Researcher: The target is a DUF4440 domain-containing protein: MTTPQDAIAARRKLTNKLIAAKDAARLRPFFDPRITLIAGDGSLLLGAEDVLAAFAGQFADKGFVAYVRTTEDITLDAEGARAAERGRWVGTWKDAAEQSGTYLATWKKVTGQWVIENELFVTLA

The starting binder is a nanobody: QLQLVESGGGLVQAGGSMRLSCAASRNIETFSMGWHRQAPGKQRELVAKIGARLTNYADSVKGRFTISRDNTKNTVYLQMNSLKVEDTAVYYCAASDMLAGRRYWGQGTQVTVSS

This is the structural model for those sequences.
Amino acid sequence: MTTPQDAIAARRKLTNKLIAAKDAARLRPFFDPRITLIAGDGSLLLGAEDVLAAFAGQFADKGFVAYVRTTEDITLDAEGARAAERGRWVGTWKDAAEQSGTYLATWKKVTGQWVIENELFVTLA
Amino acid sequence: QLQLVESGGGLVQAGGSMRLSCAASRNIETFSMGWHRQAPGKQRELVAKIGARLTNYADSVKGRFTISRDNTKNTVYLQMNSLKVEDTAVYYCAASDMLAGRRYWGQGTQVTVSS
Repeated sequence: MTTPQDAIAARRKLTNKLIAAKDAARLRPFFDPRITLIAGDGSLLLGAEDVLAAFAGQFADKGFVAYVRTTEDITLDAEGARAAERGRWVGTWKDAAEQSGTYLATWKKVTGQWVIENELFVTLA
Repeated sequence: QLQLVESGGGLVQAGGSMRLSCAASRNIETFSMGWHRQAPGKQRELVAKIGARLTNYADSVKGRFTISRDNTKNTVYLQMNSLKVEDTAVYYCAASDMLAGRRYWGQGTQVTVSS
């Protein structure tokens, strides 16, 4: 039996694979339609359409290689319906230095599947 | 690589108006775009920022300056009205990658407001 923590970590790893493959359309099922995301520069993105457009724009940059998000901790709420995730991220480009930082995320379970409800990214280097 | 080139600066009388333009070397739709300025002897400060959802202005320019963007022309604008001598500065166009916050700068354009 897969624990909720294992299921969420697996979906995070899948998002890393899809980002490396530059496949914005396949990322859609990982996001709540009303996701809120604060990007590493403080920019506010509202809804899955904003988030997917931002990924598509990043993927159009021929120098972009990948974002890799690495989960460090996942904590469930009392009902097992929502979870808090924290971790680190690294962004890589062919023609520029890496960037890295931390992130926080909330997940919720919708019809048996974990989706990202909120994310906060901070660029530290 | 993203390159930004500012234009439209120059000399203007106090109370006057001026529009700055920033031409980007590629599509800017997914970038957070902004203008910063640096007066002689001062630190560079944010003037205005336009993202996907929000615009922000420095308190000193609210009601007088308007940032806008034309994604079809890969251009960002700063409309400056009711100019004051203290608005004199080099104005820099900036772009931030919305996901990672990687930032790009233009070379700057001088705005001089005479009394």

How does it sit?

Modeller: With each chain numbered sequentially, not by an antibody scheme, CDR1 touches target Gly57 and Asp61, CDR2 meets target Leu44, Leu46 and Asp50, and CDR3 reaches the target's aromatic Phe55, Tyr67, Trp89 and Trp93. Every structure, gain, loss and unchanged result here is computed rather than measured.

Researcher: Binder Lys49, in CDR2, grazes target Asp41 and Ser43. What does Lys49Asn do?

Modeller: The modelled interaction gets weaker, and no reliable pose emerges. Losing a positive charge near target Asp41 may be the cause.

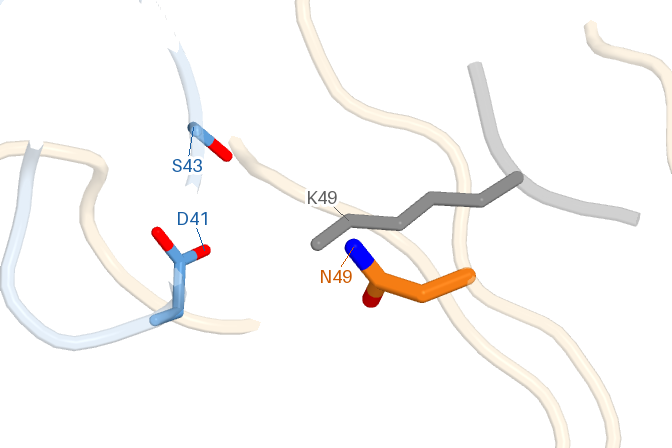
Binder Lys49Asn beside target Asp41 and Ser43, with the old side chain gray, the new orange and target residues blue. Here and below, any dashes link polar atoms that lie close in one sampled model; the text follows the consensus of the predictions, so the two can differ.

Researcher: In CDR1, Arg26 rests on target Asp61, and Ser32 brushes target Asp41 and Ser43. What about Arg26Leu with Ser32Asp?

Modeller: The pair is expected to hurt. Its placement is uncertain. Both substitutions make the binder more negative near target acids, but neither can be blamed alone.

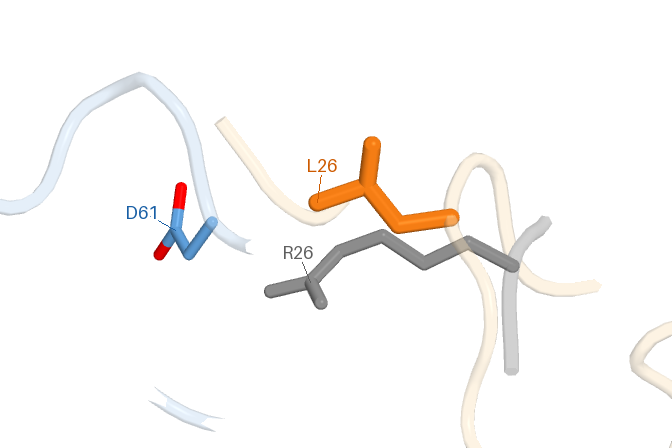
Binder Arg26Leu beside target Asp61.

Researcher: CDR2's Leu54 lies against target Leu44. How does Leu54Ile fare?

Modeller: The modelled interaction is about the same, so leucine stays. Isoleucine keeps that contact, suggesting either hydrophobic shape serves.

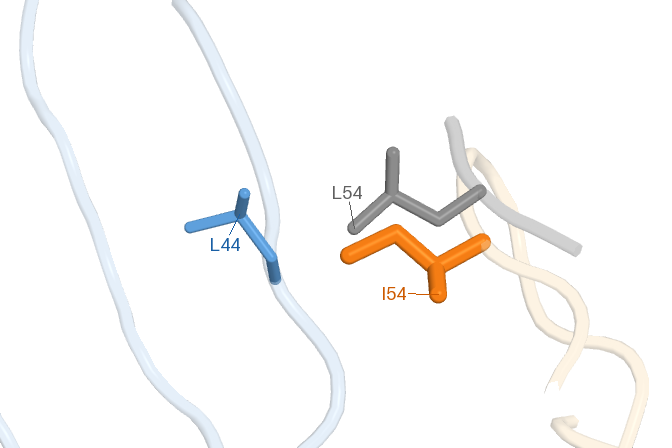
Binder Leu54Ile with target Leu44.

Researcher: CDR3's Leu99 touches target Ala54, Phe55 and Tyr67, and shares a backbone hydrogen bond with target Gly40. And Leu99Gln?

Modeller: Predicted binding weakens, with no dependable pose. A polar amide probably suits this hydrophobic patch poorly.

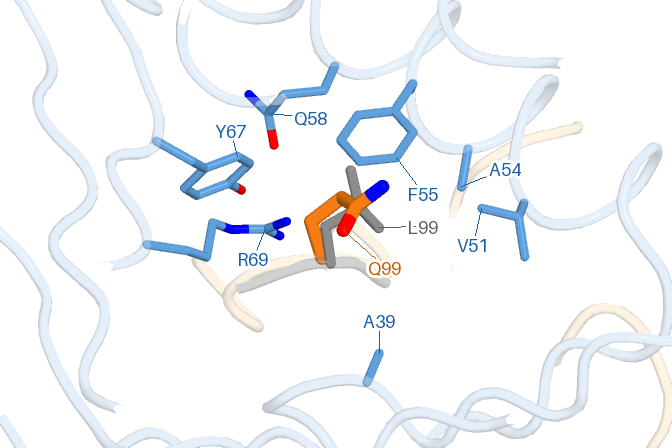
Binder Leu99Gln among target Ala54, Phe55 and Tyr67.

Researcher: CDR2's Arg53 forms a salt bridge with target Asp50, touches target Leu46 and hydrogen-bonds to its backbone. What about Arg53Ala?

Modeller: That is expected to hurt. The pose is unresolved, but a methyl group presumably cannot replace those contacts.

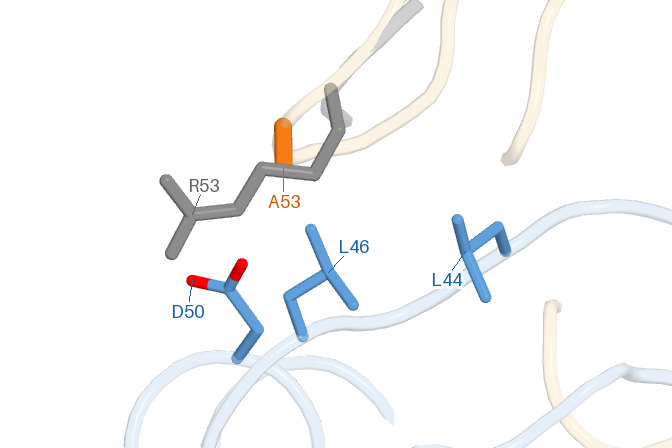
Binder Arg53Ala near target Leu44, Leu46 and Asp50.

Researcher: And Arg53Lys, at the same site?

Modeller: The modelled interaction is weaker than the starting design's. No trustworthy pose shows why, though positive charge alone seems insufficient.

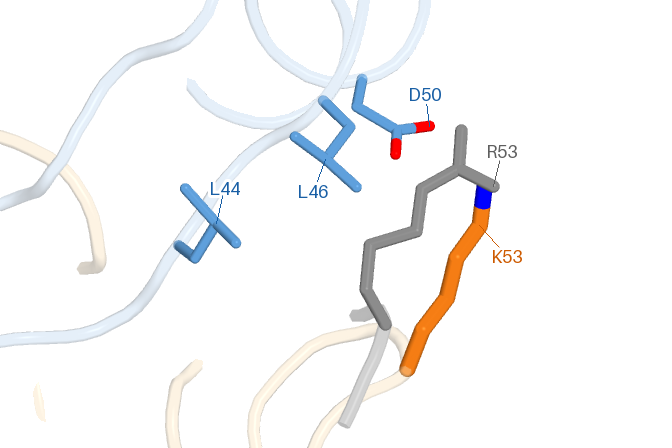
Binder Arg53Lys near target Leu44, Leu46 and Asp50.

Researcher: What does Arg53His do there?

Modeller: The modelled interaction gets stronger, making this variant the current lead. Histidine lies across target Leu44, Leu45 and Leu46 and hydrogen-bonds to target Asp50, although binder Ser96 loses contact with target Asp41. A polar ring plausibly suits both the leucines and the acid.

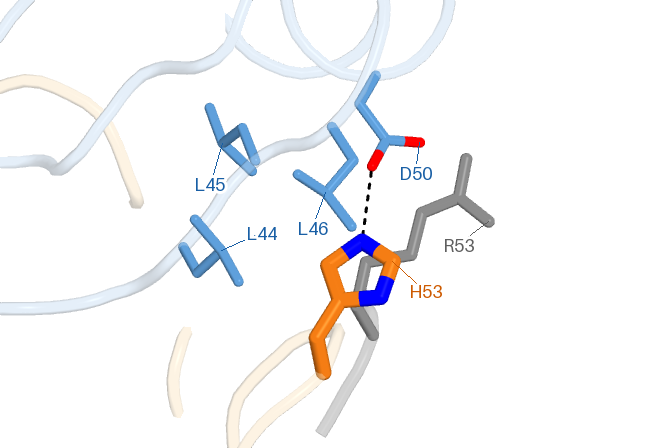
Binder Arg53His with target Leu44, Leu45, Leu46 and Asp50.

Researcher: Binder Leu99 still meets target Gly40, Ala54, Phe55 and Tyr67. What about Leu99Ile?

Modeller: Predicted binding hardly changes, so leucine stays. Isoleucine keeps the hydrophobic contacts but loses the backbone bond. Elsewhere, binder Ser32 hydrogen-bonds to target Asp41 and binder Arg102 touches target Ala96, perhaps compensating.

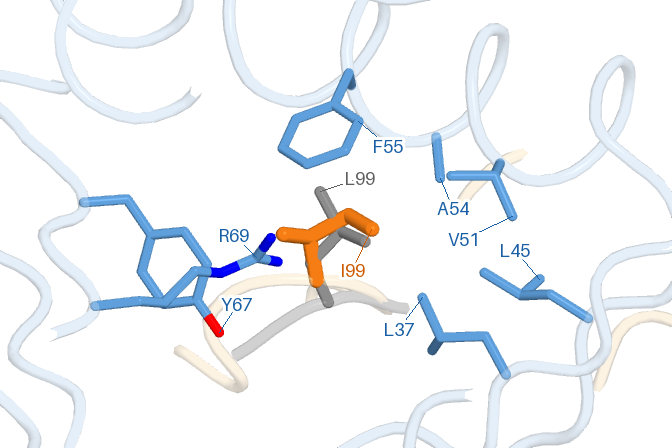
Binder Leu99Ile among target Ala54, Phe55 and Tyr67.

Researcher: CDR3's Arg102 forms salt bridges with target Asp61 and Asp95 and touches target Trp93, while binder Ser32 skims target Asp41 and Ser43. How about Ser32Asp with Arg102Glu?

Modeller: The modelled interaction gets much weaker, without a credible pose. Repulsion from the target's aspartates is likely, though each substitution's share is unknown.

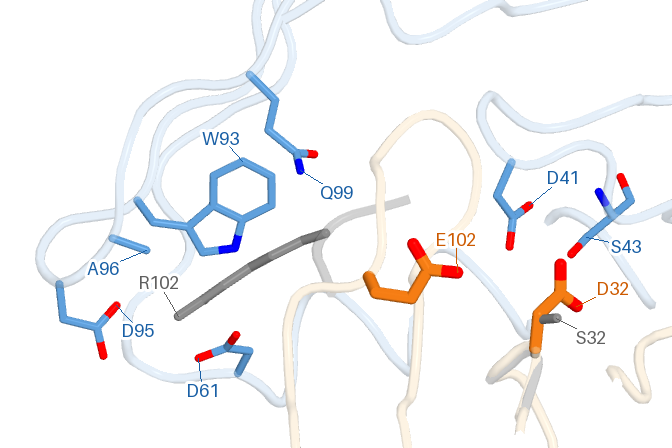
Binder Ser32Asp and Arg102Glu, overlaid on the earlier design's pose, near target Asp41, Asp61 and Asp95.

Researcher: CDR3's Ala100 contacts target Tyr67, Trp89 and Trp93, and its backbone hydrogen-bonds to target Thr123. What does Ala100Ile do?

Modeller: It is expected to help, and joins Arg53His in the current lead. Isoleucine meets target Phe64, Tyr67, Trp89 and Gly91, with its backbone bonding to target Gln58. The larger hydrophobic side chain probably fills this aromatic patch better, although binder Leu99 loses target Tyr67 and binder Asp97 approaches the like-charged target Asp61.

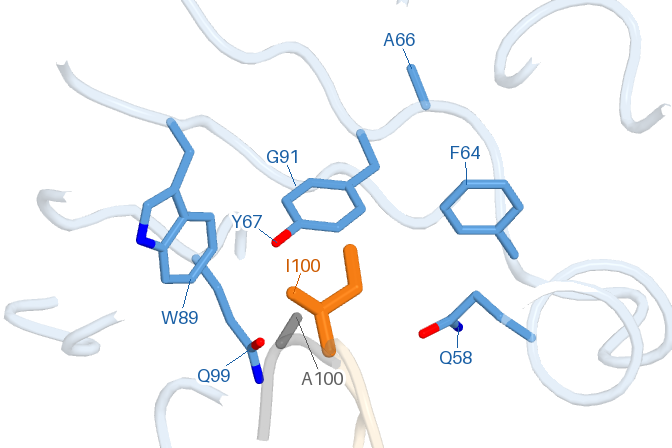
Binder Ala100Ile with target Gln58, Phe64, Tyr67 and Trp89.

Researcher: Binder Leu99 now rests on target Ala54 and Phe55. And Leu99His?

Modeller: Predicted binding is far weaker. Histidine touches target Leu37, Phe55, Tyr67 and Phe121 and hydrogen-bonds to target Arg69 and, through the backbone, Gly40. However, binder Ile100 loses target Phe64 and Gly91. Burying a polar ring may cost more than the new contacts return.

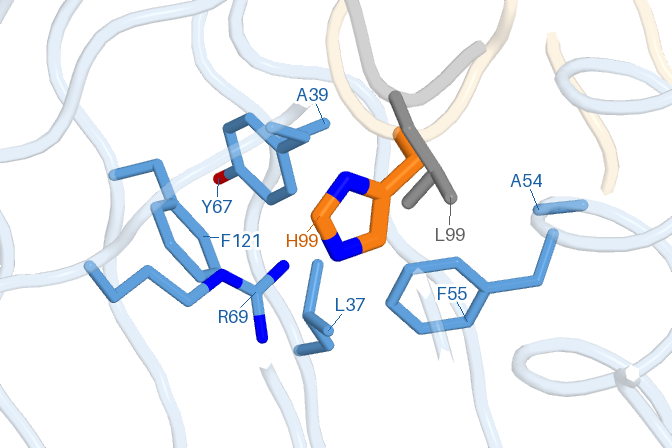
Binder Leu99His among target Leu37, Phe55, Tyr67, Arg69 and Phe121.

Researcher: Binder Arg102 now touches target Trp93 and pairs with target Asp95. What about Arg102Pro?

Modeller: That is expected to hurt greatly. No clear pose emerges, but proline removes the charge and may distort the loop.

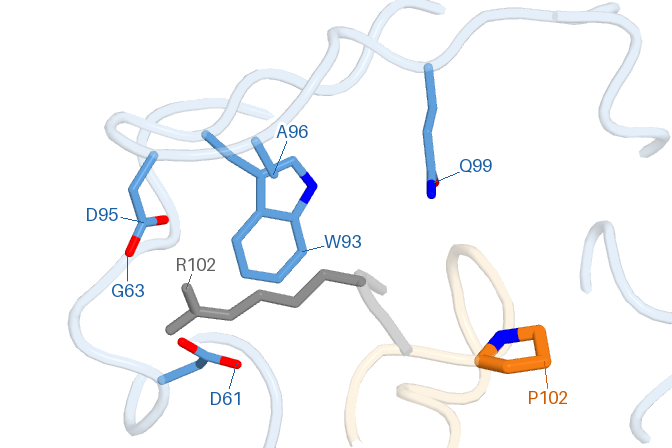
Binder Arg102Pro, overlaid on the earlier design's pose, near target Asp61, Trp93 and Asp95.

Researcher: Binder Ile100 sits against target Phe64, Tyr67, Trp89 and Gly91. How does Ile100Glu fare?

Modeller: The modelled interaction weakens. Glutamate leaves the aromatics for target Gly40 and Asp41, hydrogen-bonding to the latter's backbone and to target Thr123. Binder Arg102 also loses its bridge to target Asp95. Lost hydrophobic contact and repulsion from target Asp41 probably outweigh the new bonds.

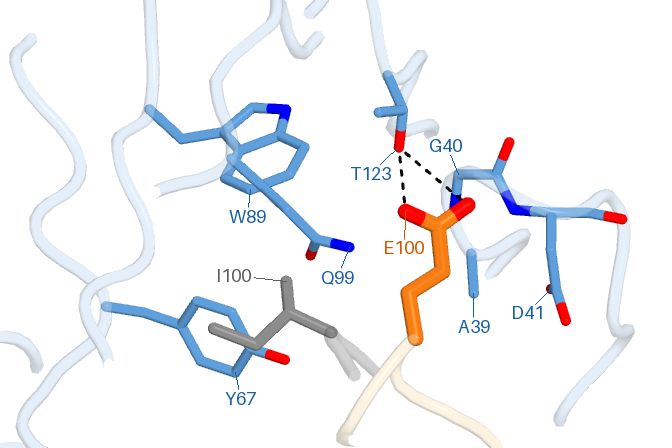
Binder Ile100Glu with target Gly40, Asp41, Tyr67 and Thr123.

Researcher: Binder His53 covers target Leu44 to Leu46 and bonds to target Asp50. CDR3's Met98 lightly touches target Ala39, Asp41, Ser43, Leu45 and Ala54. What about His53Phe with Met98Phe?

Modeller: The modelled interaction gets much weaker, and the placement is unclear. Phenylalanine cannot hydrogen-bond to target Asp50 and might cause crowding at binder position 98, so either substitution could be responsible.

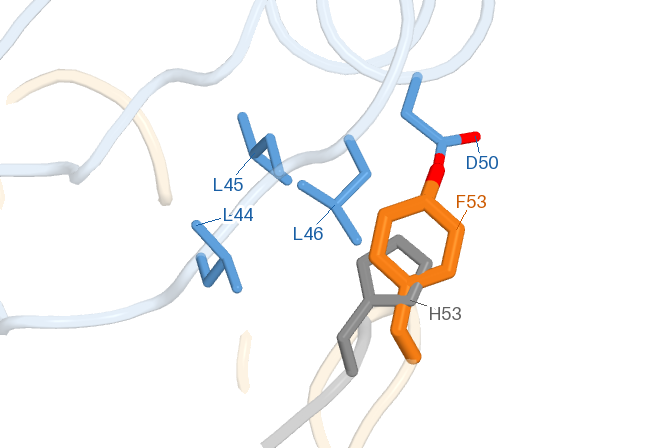
Binder His53Phe with target Leu44, Leu45, Leu46 and Asp50.

Researcher: Binder His53 has those same contacts, and CDR3's Asp97 touches target Gln58, close to target Asp61. What about His53Tyr with Asp97Glu?

Modeller: Together they strengthen the modelled interaction, and both enter the current lead. Tyrosine keeps the leucine contacts and the bond to target Asp50. Glutamate meets target Gly57 and Gln58, possibly easing repulsion from target Asp61. Binder Ser32 bonds to target Asp41 and binder Met98 meets target Ser43, while binder Ile100 loses target Phe64 and Gly91. Neither substitution can be credited alone.

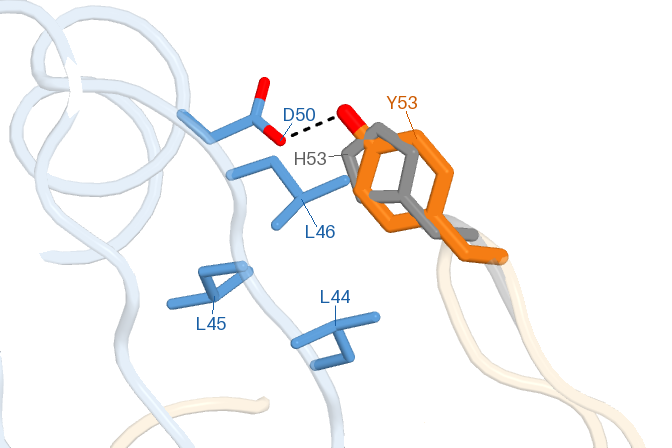
Binder His53Tyr with target Leu44, Leu45, Leu46 and Asp50.

Researcher: Binder Leu99 now contacts target Leu37, Ala54 and Phe55. What does Leu99Phe do?

Modeller: It is expected to hurt badly. The ring keeps those partners and adds target Leu45 and Tyr67, so the contacts don't explain the loss. It may be too bulky or rigid.

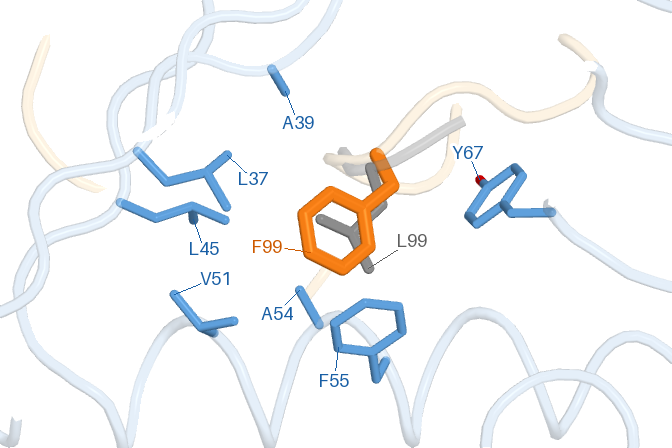
Binder Leu99Phe among target Leu37, Leu45, Ala54, Phe55 and Tyr67.

Researcher: Binder Arg102 now bridges target Asp61 and Asp95 and touches target Ala96. And Arg102Lys?

Modeller: Predicted binding is essentially unchanged, so arginine stays. Lysine keeps those contacts and adds target Trp93, suggesting either positive side chain serves.

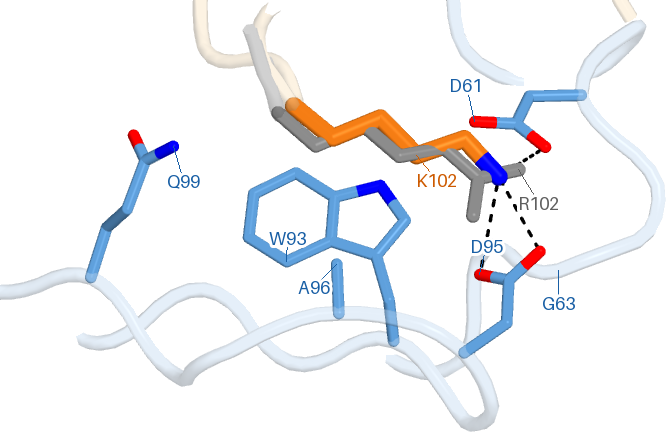
Binder Arg102Lys with target Asp61, Trp93, Asp95 and Ala96.

Researcher: Which variant is best overall?

Modeller: The one carrying Arg53Tyr, Asp97Glu and Ala100Ile relative to the start. Its modelled interaction is far stronger than the starting design's, with moderate confidence in the interface.

Its sequence is: QLQLVESGGGLVQAGGSMRLSCAASRNIETFSMGWHRQAPGKQRELVAKIGAYLTNYADSVKGRFTISRDNTKNTVYLQMNSLKVEDTAVYYCAASEMLIGRRYWGQGTQVTVSS

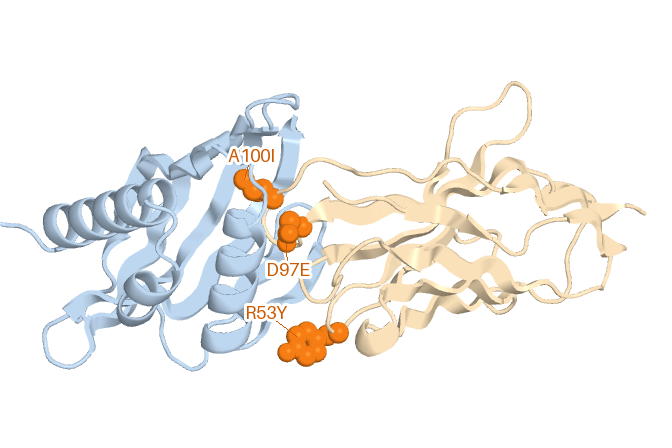
The whole final complex, with the target pale blue, the binder pale orange and side chains that differ from the start as orange spheres.

Researcher: What does this target want from a binder?

Modeller: The predictions favor aliphatic side chains in CDR3: leucine or isoleucine at binder position 99, against target Ala54 and Phe55, and isoleucine at 100, against target Tyr67 and Trp89. At binder position 53 they favor a hydrogen-bonding ring spanning the target's leucines and Asp50: histidine, or tyrosine accompanied by binder Glu97. They also favor keeping binder Lys49 near target Asp41, and arginine or lysine at binder position 102, facing target Asp61 and Asp95.

On the binder, they disfavor glutamine, histidine or phenylalanine at 99, glutamate at 100, proline at 102, and alanine or lysine at 53. Acids at 32 and 102, and phenylalanines at 53 and 98, also look unfavorable, though that evidence comes only from paired substitutions.